Student: The target is a Bacillus DUF3221 domain-containing protein: MKDSYNQNKTTAPFSKKGILLCKEETSLLLINNKTPLKSDDSLNTHLLIDKYKDDLIIIDLTKVDSKELSQGQTIEIWFDELQESFPPKATVEKYKIIMDKNK

The starting antibody Fv, numbered sequentially along each chain, is: VH: EVKLLESGGGLVKPGGSLKLSCTASGITSEGPYSSWVRQIPEKRLEWVASIPLGENIPYPDSVAGRFTISRDNVRNILYLQMSSLRSEDTALYYCARAYSKLYWGQGTLVTVSS VL: DIVMTQAAFSNPVTLGTSASISCRSTKSLLSSNGSNLLYWYLQKPGQSPQLLIYQGSNRLSGVPNRFSSSGSGTDFTLRISRVEAEDVGVYYCAQKHNGRTTFGGGTKLEIK

In silico complex, binder last:
């Protein structure tokens, strides 16, 4: 018997776009085209999860160089698996910062 | 409130086909994870199919090649297309969808019998 | 190919006392990020399953703190302190990895 996912673990076939919310010990991706309020900067992870419920993914940035990432950026992340936690969690294999051309 | 409702079960002969549906109300977002789980009454739960984000869809050997999970994101409906049905596929089929928590429907009964 | 093993019945318990339910897997459930990919479900009589514990020891919102899970790797225990009548049902452990789920056979909790 063969697990089809194991043969391509170095490939990151899934992606998601959202707005990065940086917190001390963890980061979140706000998805579903939601935009955070400035006042959300003061909310801790627990309060953000309570406020946004289904619109968050917890992201683990330990496999990437995250020094260019900052609060409020729109980014796309690539990952191998969405872990079934609440909110869901993804280990980021690769990311892209989406440039907002000024409007 | 999120509410899931399965439908499409019924009596079918071995070798036949059925398509199950799971509708969701009380939520407008796509949700990151959806699955079908089945249970013969008073027996263990068995995972049948999941749709993660993306195209690699795993199936257990017991249904691989016979069942296909799919999703209509516009209508927010999860499907399970079942073909080449066997008597051992007789079970209550639940849909489960992950949002802020894991939601389950009440199940739809599939009976495969001659 | 992971097998999750549970005893079919717990020892019957007196209301208000503690119960423990064991789960073993044939492979380690400890992921590379340090989380155990273990889940606990309760199926009350006549109801759909409900998730209690996710990824090792995390209680789902709304689950009372008298439910806890311990263990790592291959051996896990769900502990229910101060068992109540509403806790009756079948408890399933499961592992989830890469979109796949494997359930244990379930352990029925009985009240004396």

All structures and binding effects here are computed predictions, not experimental findings.

The first step is heavy L53Q + light K96R. Heavy Leu53 rests against target Phe79 and Leu82, and light Lys96 salt-bridges target Glu84. Does this weaken or strengthen the association?

Tutor: It is predicted to weaken it, so the starting design stays. No reliable pose emerges, though polar glutamine may suit that hydrophobic patch poorly.

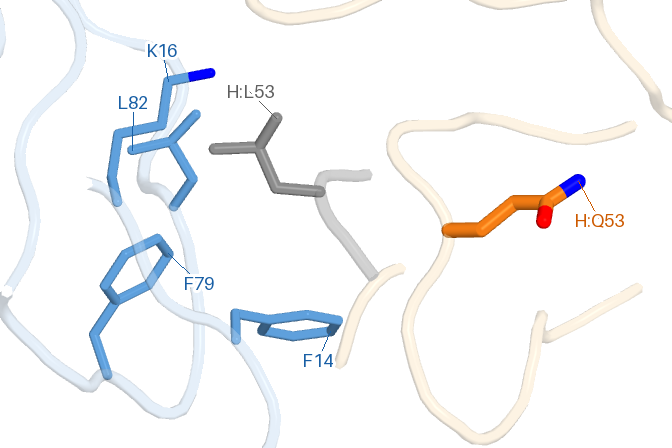
Heavy L53Q overlaid on the earlier pose, old side chain gray and new orange, with target Phe79 and Leu82 in blue. Only one of the repeated predictions is pictured each time, with dashes for its possible hydrogen bonds; only those that persist from model to model count as bonds in the text.

Student: Heavy Tyr33 contacts target Glu84, and heavy Glu55 grazes target Phe14. What's your best estimate for heavy Y33F + E55K?

Tutor: Stronger binding, by this estimate, making it the running best. Heavy Phe33 reaches target Leu82, Gln83, Glu84 and Pro88, while heavy Lys55 holds no lasting contact. Losing the hydroxyl may help the ring settle among nonpolar neighbours.

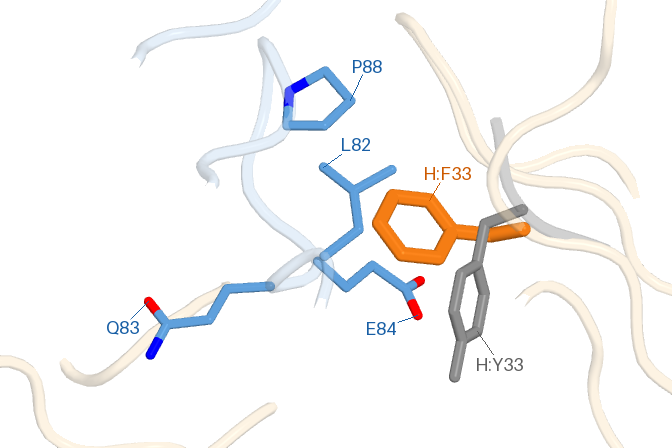
Heavy Y33F with target Leu82, Gln83, Glu84 and Pro88.

Student: Heavy Pro52, in CDR-H2, only brushes target Phe14. What's the verdict on P52M?

Tutor: Very favourable: predicted binding improves greatly, and the edit is kept. Methionine lies against target Phe14 and Leu82, probably filling hydrophobic space that proline cannot reach. Hydrogen bonds to target Asp55 and Gln83 also appear elsewhere.

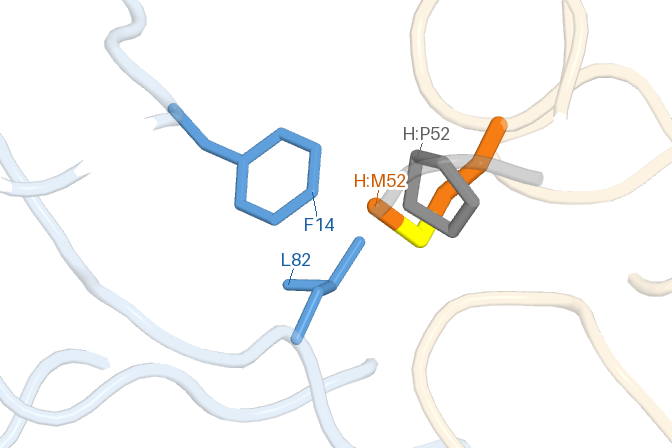
Heavy P52M with target Phe14 and Leu82.

Student: Heavy Phe33 now touches target Leu82 and Glu84, and light Leu60 meets target Phe86. With heavy F33R + light L60N, would the complex be more or less stable?

Tutor: Less stable in the model, so both are dropped. Arginine salt-bridges target Glu84, but apparently cannot repay the packing these positions lose on target Leu82 and Phe86.

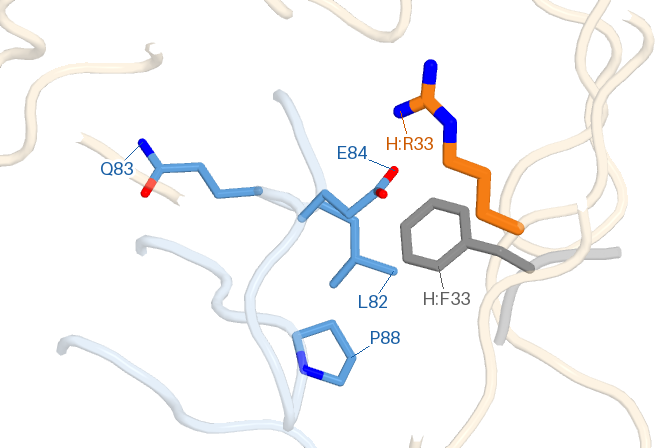
Heavy F33R with target Leu82, Gln83, Glu84 and Pro88.

Student: Heavy Ser29 hydrogen-bonds to target Asp55, and heavy Leu102 skims target Glu84 and Phe86. Does heavy S29T + L102D weaken or strengthen the association?

Tutor: Neither, as predicted, so the running best stands. Threonine keeps the bond and adds contact with target Asn32, while aspartate puts negative charge near target Glu84. The effects may cancel.

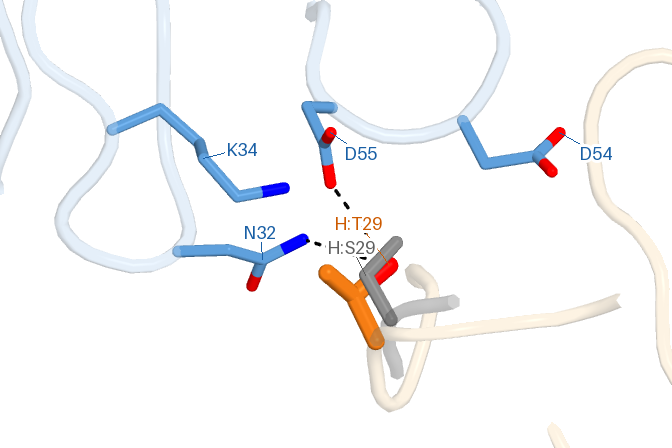
Heavy S29T with target Asn32 and Asp55.

Student: Light Tyr39, in CDR-L1, leans on target Glu84 and hydrogen-bonds to its backbone. Your best estimate for Y39I?

Tutor: Weaker binding, by this estimate, so tyrosine stays. Isoleucine is shorter and has no hydroxyl, which likely explains why it loses both interactions. Nearby contacts with target Gln83 go too.

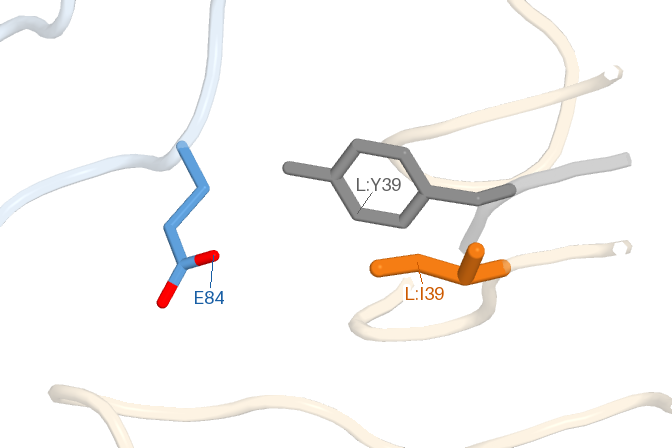
Light Y39I with target Glu84.

Student: Heavy Ser29 bonds to target Asp55, and heavy Leu53 sits against target Ile57, Phe79 and Leu82. What's the verdict on heavy S29A + L53P?

Tutor: Unfavourable, with far weaker predicted binding, and neither is kept. Alanine loses the hydrogen bond, and proline retains only target Leu82. Proline may also distort CDR-H2, since heavy Met52 lets go of that same leucine.

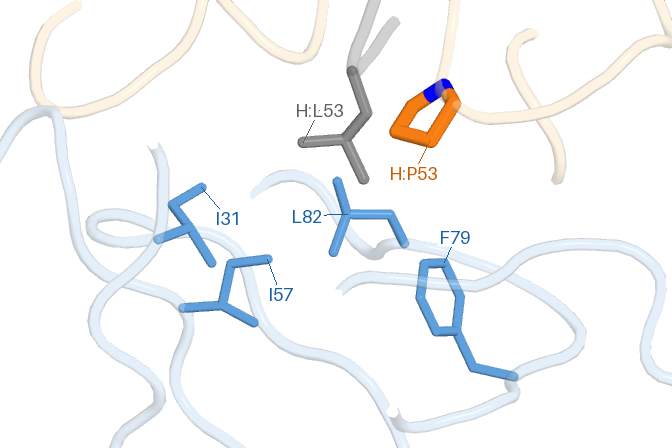
Heavy L53P with target Ile57, Phe79 and Leu82.

Student: Heavy Lys55 now hydrogen-bonds to the backbone of target Pro13. If K55E restored the glutamate, would the complex be more or less stable?

Tutor: About equally stable in the model, and lysine stays. Glutamate merely grazes target Phe14. Tolerance of either charge suggests that heavy Y33F supplied the earlier gain.

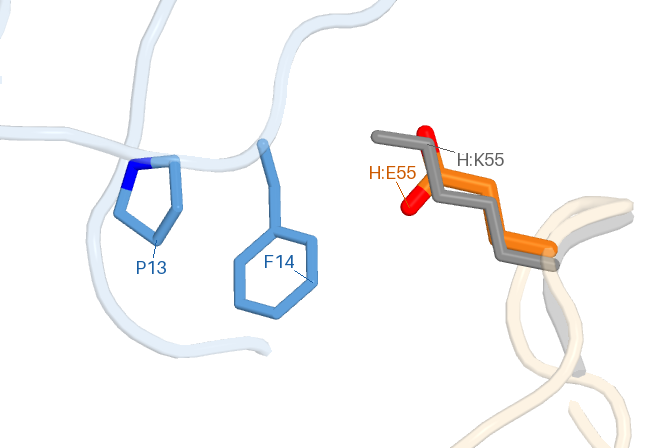
Heavy K55E with target Pro13 and Phe14.

Student: Light Leu37 contacts target Gln83, and light Tyr39 holds target Glu84. Does light L37F + Y39R weaken or strengthen the association?

Tutor: It is expected to weaken it, so both are discarded. Arginine keeps the backbone bond without tyrosine's packing, and phenylalanine shifts to target Glu81. Target Gln83 also loses hydrogen bonds, and these losses may outweigh new bonds from CDR-L3 to target Glu84.

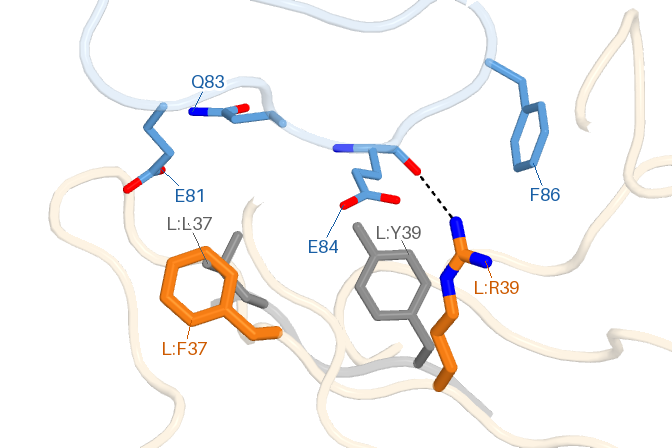
Light L37F + Y39R with target Glu81, Gln83 and Glu84.

Student: In CDR-H3, heavy Ser100 touches target Lys53 and bonds through its backbone to target Asp54, while heavy Leu102 skims target Glu84 and Phe86. Your estimate for heavy S100L + L102I?

Tutor: Binding is preserved, by this estimate, and the running best is unchanged. Leucine keeps target Lys53 but loses the backbone bond, perhaps offsetting isoleucine's firmer contact with target Phe86.

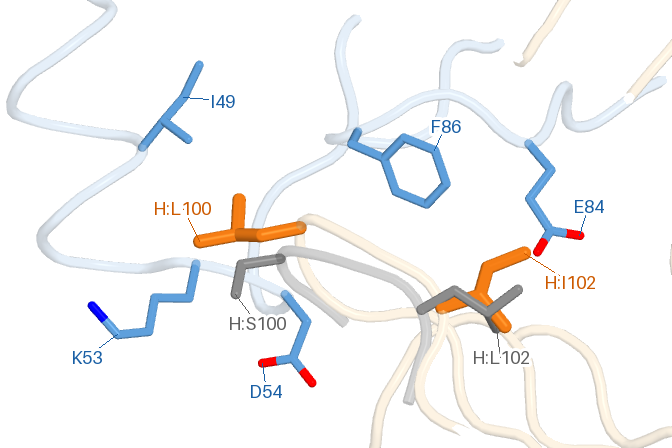
Heavy S100L + L102I with target Lys53, Asp54 and Phe86.

Student: Heavy Ser100 still meets target Lys53 and Asp54, and light Tyr54, in the framework, lies against target Ser85 and Phe86. What's the verdict on heavy S100F + light Y54I?

Tutor: Favourable: predicted binding improves, giving a new running best. Phenylalanine spans target Ile49, Lys53 and Phe86 with the backbone bond intact, and isoleucine keeps tyrosine's partners. The added ring packing is a plausible cause, though neither edit is tested alone.

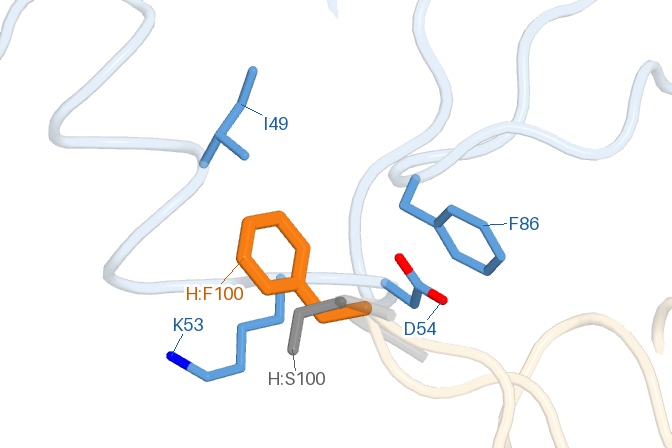
Heavy S100F with target Ile49, Lys53, Asp54 and Phe86.

Student: Heavy Pro32 rests on target Asp54 and Pro88, and light Ser35 hardly reaches target Gln83. Would heavy P32H + light S35Y make the complex more or less stable?

Tutor: Less stable, as computed, so neither stays. Histidine adds target Leu82, and tyrosine engages target Glu81 and Gln83. However, light Ser31 and Asn33 lose their existing hydrogen bonds, so the extra bulk may disrupt that polar network.

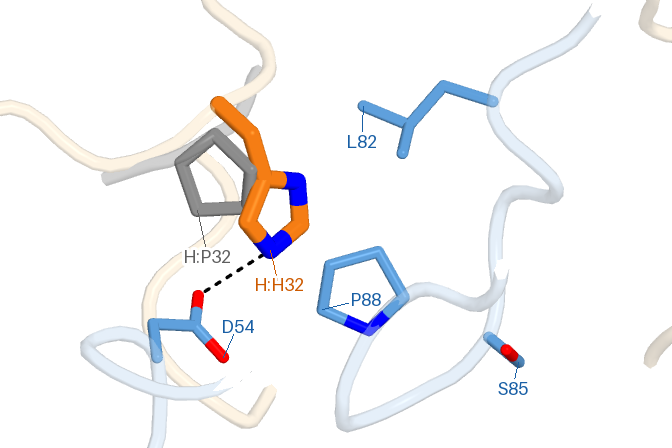
Heavy P32H with target Asp54, Leu82 and Pro88.

Student: Heavy Met52 covers target Phe14 and Leu82, and light Tyr39 holds target Glu84. Does heavy M52R + light Y39E weaken or strengthen the association?

Tutor: It weakens it greatly in the prediction, and both are dropped. Arginine keeps target Leu82 and salt-bridges target Glu84, but leaves target Phe14. The new glutamate finds no steady partner, possibly repelled by target Glu84.

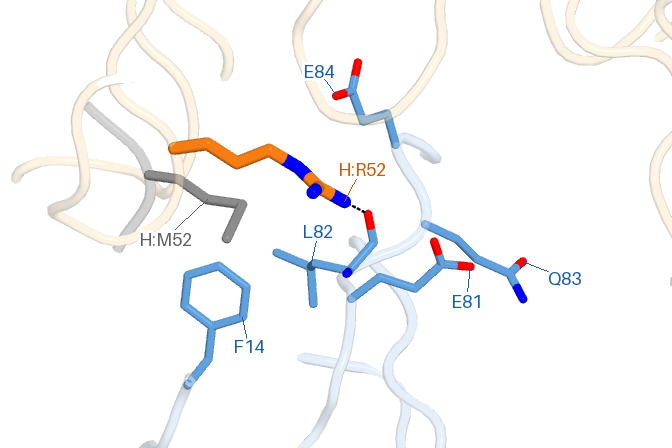
Heavy M52R with target Phe14, Leu82 and Glu84.

Student: Heavy Lys101, in CDR-H3, only brushes target Phe86. Your best estimate for K101L?

Tutor: Far weaker binding, by this estimate, so lysine stays. The variant has no dependable pose, and that faint original contact doesn't explain the loss.

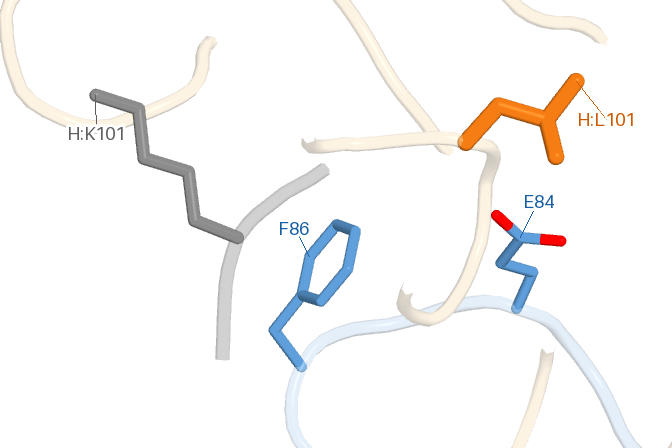
Heavy K101L overlaid on the earlier pose, with target Glu84 and Phe86.

Student: Light Leu37 sits against target Gln83. What's the verdict on L37M?

Tutor: Neutral. Predicted binding is unchanged, and leucine stays. Methionine makes the same contact, probably because it is similarly sized and nonpolar.

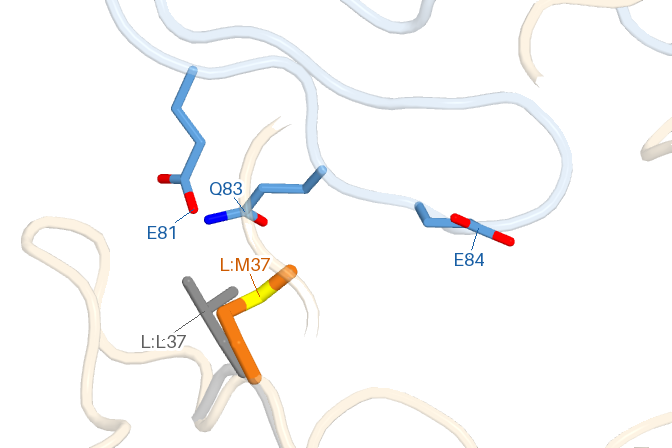
Light L37M with target Glu81, Gln83 and Glu84.

Student: Which design is best overall?

Tutor: The one carrying heavy Y33F + P52M + E55K + S100F and light Y54I, predicted to bind far better than the start: VH: EVKLLESGGGLVKPGGSLKLSCTASGITSEGPFSSWVRQIPEKRLEWVASIMLGKNIPYPDSVAGRFTISRDNVRNILYLQMSSLRSEDTALYYCARAYFKLYWGQGTLVTVSS VL: DIVMTQAAFSNPVTLGTSASISCRSTKSLLSSNGSNLLYWYLQKPGQSPQLLIIQGSNRLSGVPNRFSSSGSGTDFTLRISRVEAEDVGVYYCAQKHNGRTTFGGGTKLEIK

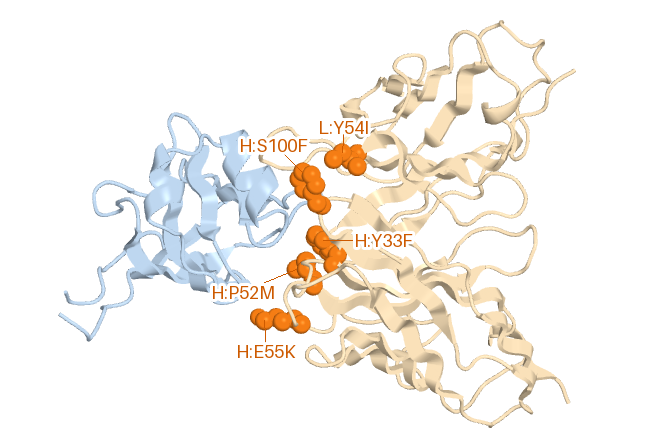
The final complex, target pale blue and binder pale orange, with side chains that differ from the start as orange spheres.

Student: What does this target want from a binder?

Tutor: The predictions favour hydrophobic packing. Heavy Phe33, Met52 and Leu53 cover the patch of target Phe14, Phe79 and Leu82, with the methionine the clearest single gain. Heavy Phe100 and light Leu51, Ile54 and Leu60 surround target Phe86.

They also favour keeping the polar anchors: light Tyr39 and Lys96 at target Glu84, small hydrogen-bonding side chains in CDR-L1 near target Glu81 and Gln83, and a hydroxyl at heavy position 29 for target Asp55. Heavy Lys101 is worth retaining, though its role is unclear.

Heavy position 55 accepts either charge, and light position 37 takes leucine or methionine. Variants that replace light Tyr39, or trade the main hydrophobic contacts for polar or charged side chains, are predicted to bind worse, even when they gain a salt bridge.